# Mutating a nanobody against the RecR Toprim domain

The target was the Toprim domain of recombination protein RecR from *Bacteroides fragilis*.

Target sequence: SMVCVVENIRDVMAVEATQQYRGLYHVLGGVISPMDGVGPGDLQIESLVRRVAEGGINEVILALSTTMEGDTTNFYIYRKLEKMGVKLSVLARGVS

Starting nanobody (VHH), numbered sequentially along the chain: QVQLVESGGGLVQAGGSLRLSCAASGFTLSSNGMAWFRRAPGKEREFVAYINSGGDFTEYTDSVKGRFTISRDHAKNTVSLQMNSLRPEDTAVYYCAKFRLTNPRLYAYWGQGTRVTVSA

Backbone model:
């Protein structure tokens, strides 16, 4: 199955509105932002890693904002998941 | 055309230092996070270091923490990797990569690599 990773619960509504995804969600609770004092440990990243490790997830879809913070968070998640044999993809949400 | 060119590799004795550089053409590096990867003979490519577009977040693989420093220079449109206290196990071809949101990949562009050899 697939899981779509989003920043907050409001983003679930945005992804649902595309009508292109009918699967599970994982809500991080934010994005990595050194300016705001938010590090990887403040987010639901380790729980995502454990969820993937339990099996049954074939694909993780990253649907974070296209900001610097979203890009940083995408990288960190990629690093954590890269050796787990799961497919990583990105849902296009931003402009242009 | 987006192109990344690594430089600064060479032969160095254990305990020595090298500074690698990654220059971009066809785009500005300030808009994206950048990473260094390396591939040792007979091994898979592994992550070394990352710096985000703003320069305020960095991440390193454990084996290089405290020895390697990634930095970026917006004026020169470059990203650098300062490698100190080099060890023979750091011997590898080092690649610069642009982190990018593209389907299905998170990295869209890679350089040709620069060879680093650390002699005992």
């Amino acid at each position: 199955s697939m899981v779509c990773v989003v920043e907050n619960i409001r983003d679930v509504m945005a992804v649902e509105a595309t009508q292109q995804y009918r699967g599970l969600y994982h809500v991080l609770g934010g994005v990595i932002s050194p300016m705001d004092g938010v590090g990887p440990g403040d987010l639901q990243i380790e729980s995502l890693v454990r969820r993937v490790a339990e099996g049954g997830i074939n694909e993780v879809i990253l649907a974070l904002s296209t900001t610097m913070e979203g890009d940083t968070t995408n990288f960190y998640i990629y690093r954590k998941l890269e050796k787990m044999g799961v497919k990583l993809s990105v849902l296009a949400r931003g402009v242009s | 055309q987006v192109q990344l060119v690594e430089s600064g590799g060479g032969l160095v004795q254990a305990g020595g230092s090298l500074r690698l550089s990654c220059a971009a053409s066809g785009f500005t590096l300030s808009s994206n996070g950048m990473a260094w990867f390396r591939r040792a003979p007979g091994k898979e490519r592994e992550f070394v270091a990352y710096i985000n577009s703003g320069g305020d977040f960095t991440e390193y693989t454990d084996s290089v923490k405290g020895r390697f420093t990634i930095s970026r220079d917006h004026a020169k449109n470059t990203v650098s990797l300062q490698m100190n206290s080099l060890r023979p196990e750091d011997t590898a071809v080092y690649y610069c990569a642009k982190f990018r949101l593209t389907n299905p990949r998170l990295y869209a562009y890679w350089g040709q690599g620069t060879r680093v050899t650390v002699s005992a």

All structures and effects on binding described here were computed, and none was measured.

## 1. p.Tyr50Lys

The CDR2 mutation p.Tyr50Lys was predicted to be severely damaging. Tyr50 had rested against Phe75 on a target helix, whereas the lysine mutant could not be placed reliably on the target. A flexible, charged side chain was probably a poor substitute for a ring beside this aromatic residue. The starting design remained the parent sequence.

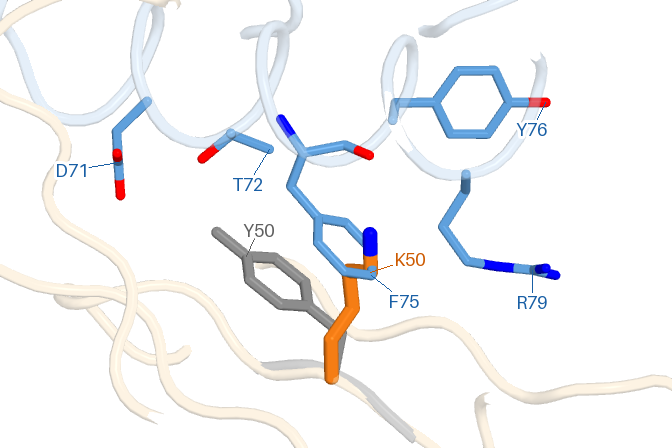
The p.Tyr50Lys mutant laid onto the earlier pose, with the old side chain gray, the new one orange and target Asp71, Thr72, Phe75, Tyr76 and Arg79 blue. The close-ups each come from a single predicted structure, whose polar contacts are dashed; the description keeps to bonds found in a majority of the models.

## 2. p.Leu101Met

In CDR3, p.Leu101Met was predicted to be tolerated, with essentially no change. Methionine kept leucine's contacts with target Asn74 and Val90 and also reached Leu62 and Leu88. Elsewhere, binder Phe57 gained target Tyr76, while binder Asn52 lost target Met68. Touching more hydrophobic surface brought no clear advantage, and the mutation was not kept.

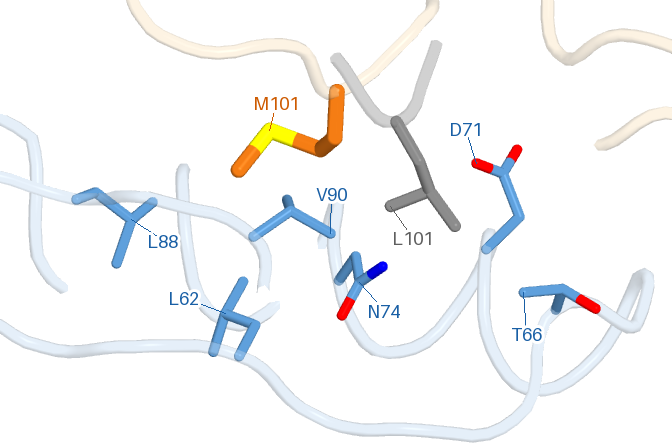
The p.Leu101Met site with target Leu62, Thr66, Asp71, Asn74, Leu88 and Val90.

## 3. p.Arg105Met

The calculation favored p.Arg105Met, also in CDR3. Neither arginine nor methionine made a consistent contact with the target in this comparison, so the contacts did not explain the gain. Removing a charge from a loop that lay near hydrophobic target residues may have helped. This mutant became the parent sequence.

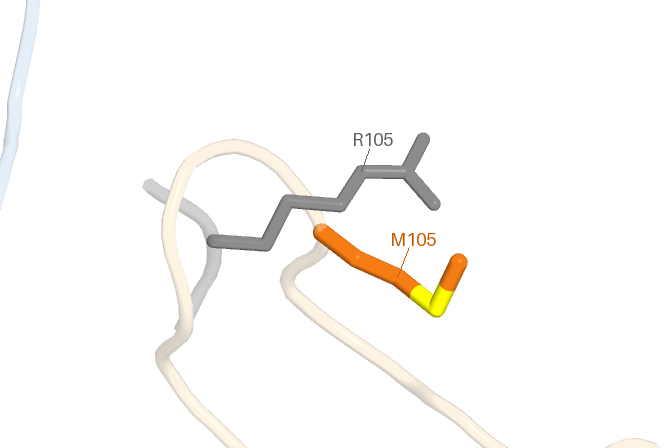
The p.Arg105Met site, with no target residue near enough to be drawn.

## 4. p.Asp56Leu

The CDR2 mutation p.Asp56Leu was expected to enhance affinity. Aspartate had touched only target Pro34, while leucine also reached Met35, and these nonpolar helical residues plausibly suited a hydrocarbon better than a carboxylate. In CDR3, Met105 now also settled against target Leu62, Leu88 and Ser89, so the benefit may not have been wholly local. Leu56 joined Met105 in the parent sequence.

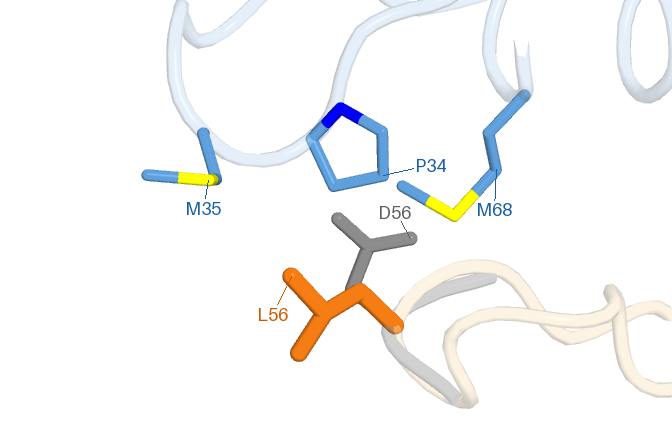
The p.Asp56Leu site with target Pro34, Met35 and Met68.

## 5. p.Leu56Asp/p.Pro104Gly/p.Tyr107Gly

The combination p.Leu56Asp/p.Pro104Gly/p.Tyr107Gly was computed to be unfavorable. Restoring Asp56 gave up target Met35. In CDR3, Gly107 lost the tyrosine's contacts with target Phe75 and Tyr78, and Gly104 only grazed target Leu88 and Ser89. The binder shifted, and its Leu101 traded target Asp71 and Asn74 for Val90. Two glycines may have loosened the loop, but no single mutation could be blamed, and none was kept.

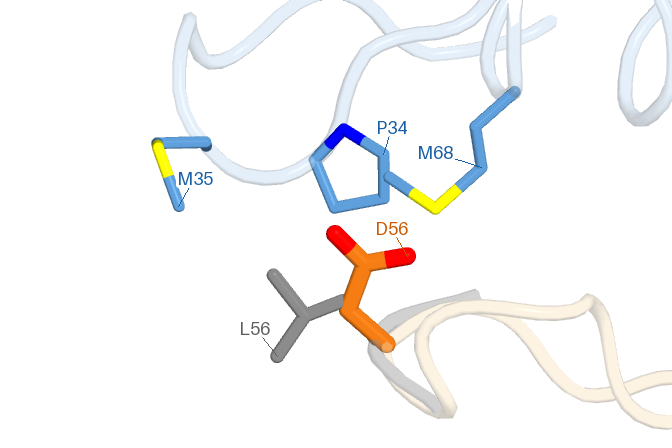
The p.Leu56Asp site with target Pro34, Met35 and Met68.

## 6. p.Pro104Gly

On its own, p.Pro104Gly was strongly disfavored by the calculation. Proline had merely brushed target Leu88, but replacing it disturbed its neighbors. Binder Asn103 lost target Ser89 and its hydrogen bond to the Val90 backbone, and binder Leu101 exchanged target Asp71 for Val90.

Proline restricts a backbone and glycine frees it, so Pro104 probably helped to shape CDR3. The penalty exceeded that of the preceding triple mutant, a sign that effects did not simply add. Proline stayed.

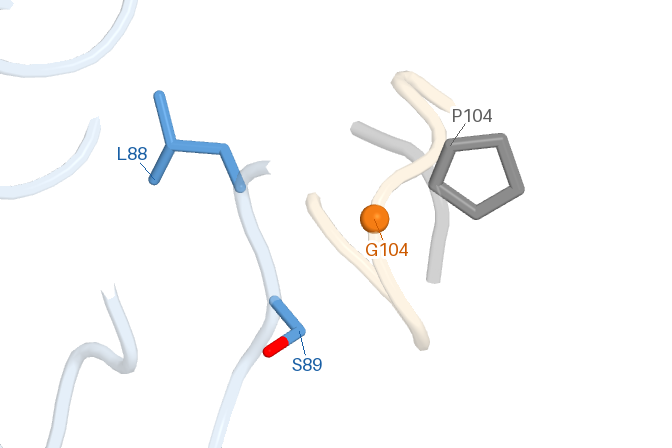
The p.Pro104Gly site beside target Leu88 and Ser89.

## 7. p.Leu56Asp/p.Asn103Arg/p.Met105Arg

Together, p.Leu56Asp/p.Asn103Arg/p.Met105Arg were expected to hurt. Asp56 again lost target Met35, and Arg103 touched target Ala92 in place of the asparagine's Ser89 contact and Val90 hydrogen bond. Met105 had lain against target Leu62, Tyr78, Leu88, Ser89 and Val90, a largely nonpolar patch where arginine only skimmed Leu88. Because the mutant undid both earlier gains, the effect of Arg103 could not be separated. The parent sequence was unchanged.

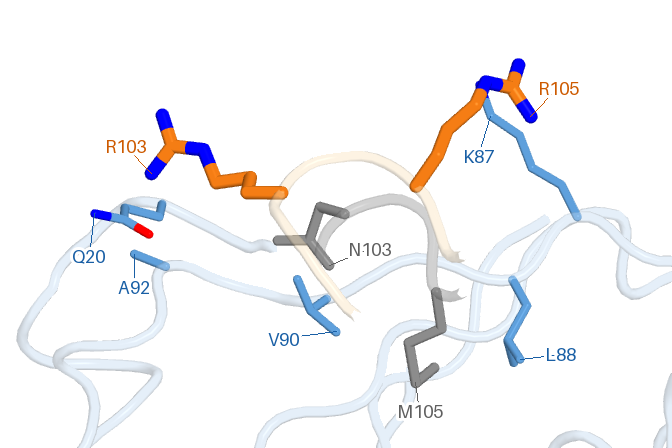
The p.Asn103Arg/p.Met105Arg sites, with the old binder laid onto the new pose, near target Gln20, Lys87, Leu88, Val90 and Ala92.

## 8. p.Leu101Tyr

A large reduction in affinity was expected from p.Leu101Tyr. Leucine had fitted against target Asp71 and Asn74, whereas tyrosine made only glancing contact with Thr66 and Asp71. Binder Asn103 lost its hydrogen bond to target Val90, and Met105 came away from target Leu62 and Tyr78. The rigid ring was probably too bulky for this position and displaced the loop. The mutant was discarded.

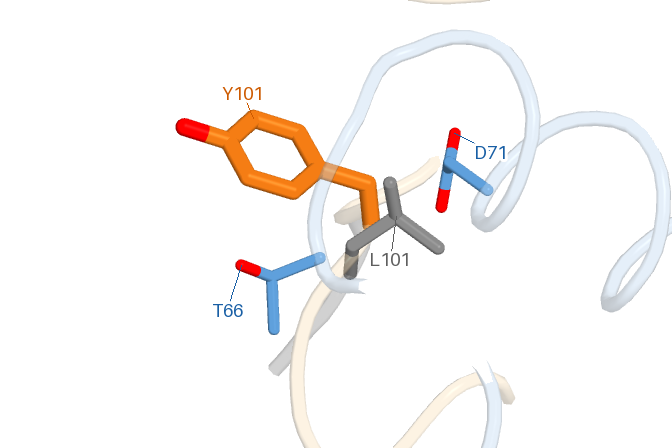
The p.Leu101Tyr site, with the old binder laid onto the new pose, near target Thr66 and Asp71.

## 9. p.Ala108Trp

Near the end of CDR3, p.Ala108Trp was computed to be highly unfavorable. Alanine had no lasting target contact, and tryptophan reached target Phe75 and Tyr78. Binder Glu59 also gained target Phe75, and binder Phe99 gained Asp71 and Asn74.

However, Leu101 lost target Asp71, and Asn103 lost both target Ser89 and the Val90 hydrogen bond. Accommodating the large ring in this loop apparently cost more than the new aromatic contacts returned. The parent sequence stood.

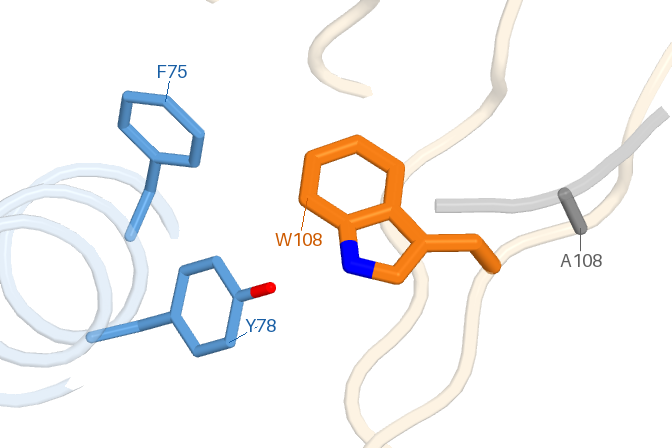
The p.Ala108Trp site with target Phe75 and Tyr78.

## 10. p.Leu56Asp/p.Leu101Thr/p.Ala108Trp

The triple mutant p.Leu56Asp/p.Leu101Thr/p.Ala108Trp was predicted to be advantageous. Trp108 again lay against target Phe75 and Tyr78, the small Thr101 lightly touched target Asp71, Asn74 and Val90, and Asp56 gave up target Met35. Binder Glu59 gained target Phe75, and Phe99 gained target Asn74. Asn103 exchanged target Ser89 and the Val90 hydrogen bond for Ala92, while Met105 lost target Leu62.

Tryptophan alone had been damaging, and Asp56 reversed an earlier gain, so context evidently mattered. A smaller residue at 101 may have let the loop accommodate Trp108, although this mutant did not isolate that effect. The new parent sequence carried Thr101, Met105 and Trp108, with aspartate back at 56.

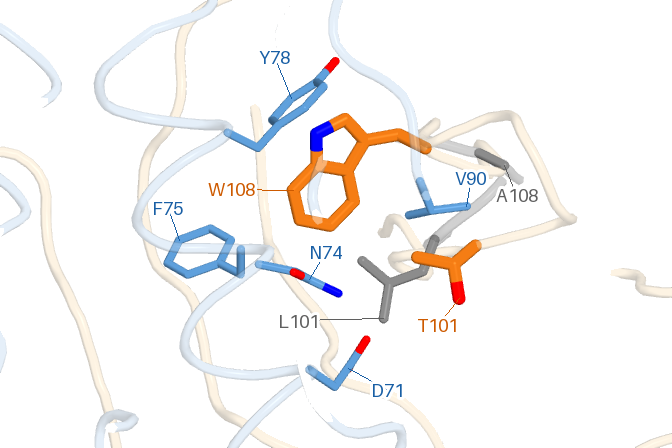
The p.Leu101Thr/p.Ala108Trp sites with target Asp71, Asn74, Phe75, Tyr78 and Val90.

## 11. p.Tyr107Gly

The CDR3 mutation p.Tyr107Gly was expected to hurt badly. In this background, neither residue held a stable contact with the target, so direct contacts did not account for the result. Further away, binder Phe57 lost target Tyr76 and Asn103 lost target Ala92, while Thr101 gained target Asp71. Tyrosine may have supported the loop's own fold in a way that glycine could not, and it was retained.

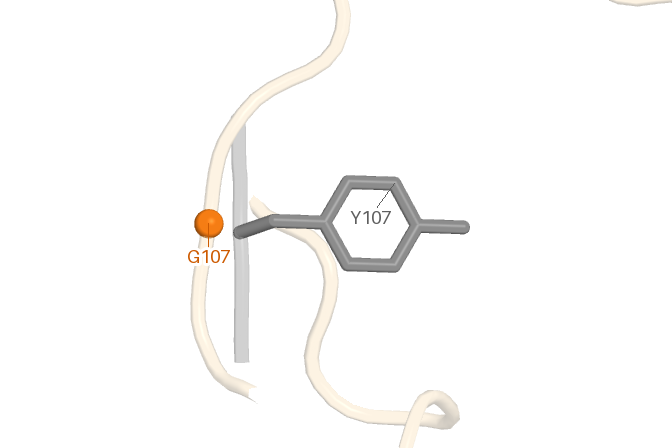
The p.Tyr107Gly site, with no target residue within drawing range.

## 12. p.Thr101Met

The calculation strongly disfavored p.Thr101Met. Methionine made firmer contact with target Asn74 and Val90 than threonine had, and binder Phe57 lost target Tyr76, changes that hardly explained so large a penalty. Methionine had been tolerated in the starting design, which carried Ala108. The contrast supported the inference that a loop bearing Trp108 needed a small residue at 101. Threonine remained.

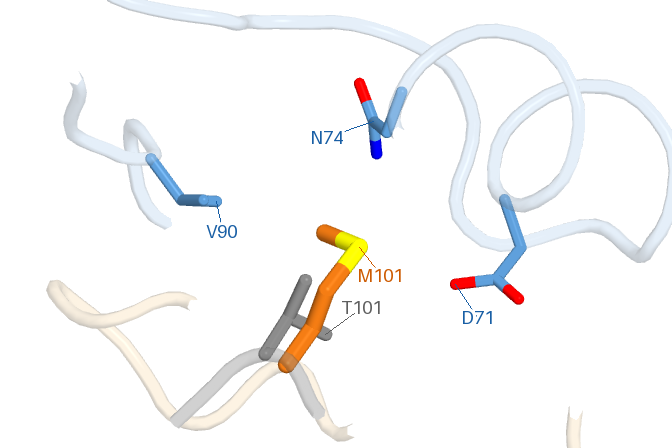
The p.Thr101Met site with target Asp71, Asn74 and Val90.

## 13. p.Phe57His

In CDR2, p.Phe57His was predicted to be very damaging. Phenylalanine had nestled among target Ile32, Pro34, Pro40, Thr72 and Tyr76, and the histidine mutant yielded no dependable binding arrangement. A smaller, more polar ring presumably filled this mostly hydrophobic site less well and was costlier to remove from water. The parent sequence kept Phe57.

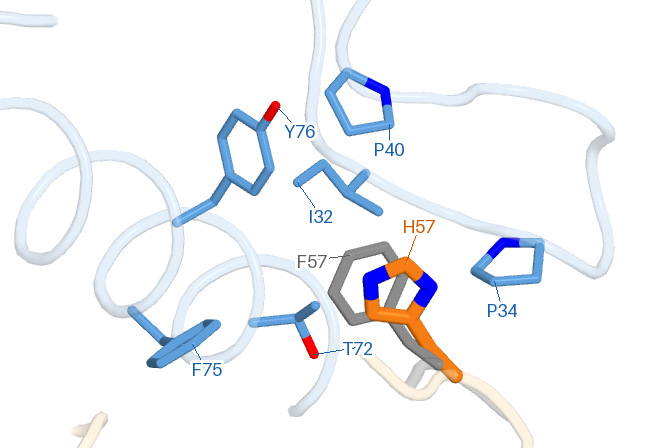
The p.Phe57His mutant laid onto the earlier pose, with target Ile32, Pro34, Pro40, Thr72, Phe75 and Tyr76.

## 14. p.Pro104Leu

The mutation p.Pro104Leu was expected to reduce affinity. With either residue, the backbone at 104 formed a hydrogen bond to the backbone of target Val90. However, binder Asn103 lost target Ala92, and Phe57 lost target Tyr76. Since glycine had also been disfavored here, proline's restraint on the loop seemed more important than side-chain size. Leucine was not adopted.

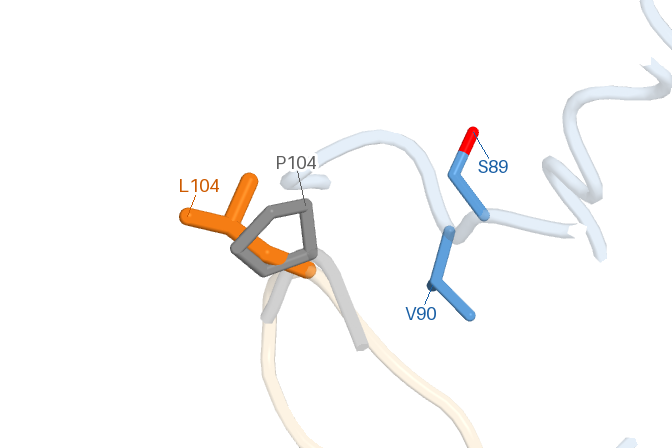
The p.Pro104Leu site beside target Ser89 and Val90.

## 15. p.Tyr50Phe

The CDR2 mutation p.Tyr50Phe was computed to be unfavorable. The ring still met target Phe75, although binder Phe57 lost target Tyr76. The penalty was milder than with lysine, consistent with the ring supplying part of tyrosine's value. The hydroxyl apparently mattered too, but the contacts did not show how. Tyr50 was kept.

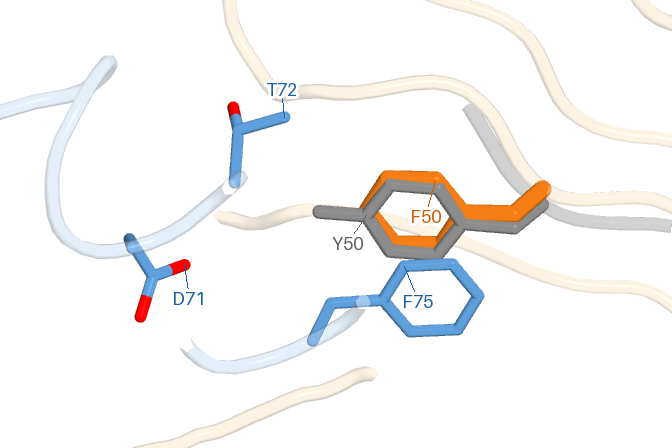
The p.Tyr50Phe site with target Asp71, Thr72 and Phe75.

## 16. p.Gly33Gln

In CDR1, p.Gly33Gln was disfavored by the calculation. Glutamine pressed against target Asp71, which glycine had scarcely reached, but binder Glu59 lost target Phe75 and binder Phe99 lost target Asn74. Adding a side chain here may have kept neighboring residues from seating against the helix. The mutation was not carried forward.

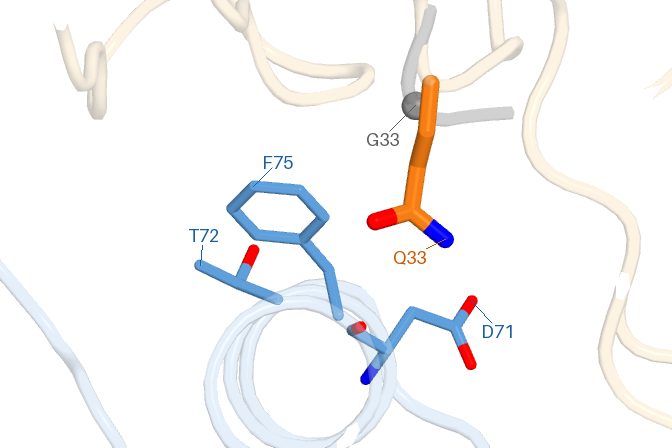
The p.Gly33Gln site with target Asp71, Thr72 and Phe75.

## The final design and what the target wants

The best design was mutant 10, which differed from the start by p.Leu101Thr/p.Arg105Met/p.Ala108Trp. It was computed to be far more favorable than the starting nanobody, and its interface was modelled with confidence.

Final sequence: QVQLVESGGGLVQAGGSLRLSCAASGFTLSSNGMAWFRRAPGKEREFVAYINSGGDFTEYTDSVKGRFTISRDHAKNTVSLQMNSLRPEDTAVYYCAKFRTTNPMLYWYWGQGTRVTVSA

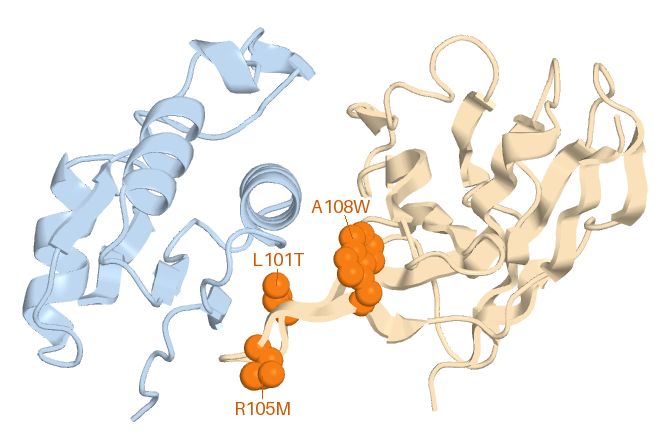
The whole final complex, with the target pale blue, the binder pale orange and the side chains changed by p.Leu101Thr/p.Arg105Met/p.Ala108Trp as orange spheres.

The predictions favored aromatic side chains around the target helix bearing Phe75 and Tyr78. Binder Phe47, Tyr50, Phe99 and Trp108 all met Phe75, and the last two also met Tyr78. Tyrosine was preferred at 50, and phenylalanine at 57 for the hydrophobic site around target Ile32, Pro34 and Pro40. Polar contacts accompanied these rings, although they were never mutated: binder Asn52 hydrogen-bonded to target Thr72, and Glu59 formed a salt bridge with target Arg79.

In CDR3, the favored design paired the backbone of Pro104 with target Val90 and laid Leu106 against target Tyr78, Leu88 and Val90. Trp108 was favored only in a combination that included the small Thr101. Methionine was preferred over arginine at 105, despite having no steady contact in the final model. Leucine at 56 helped in an earlier background but was not tried alongside Thr101.

The predictions argued against lysine at binder position 50, histidine at 57, glutamine at 33, bulky residues at 101, and replacing Pro104 or stripping Tyr107 to glycine, since both probably shaped the loop. Added contacts alone were a poor guide, because a side chain's predicted value depended on the residues around it.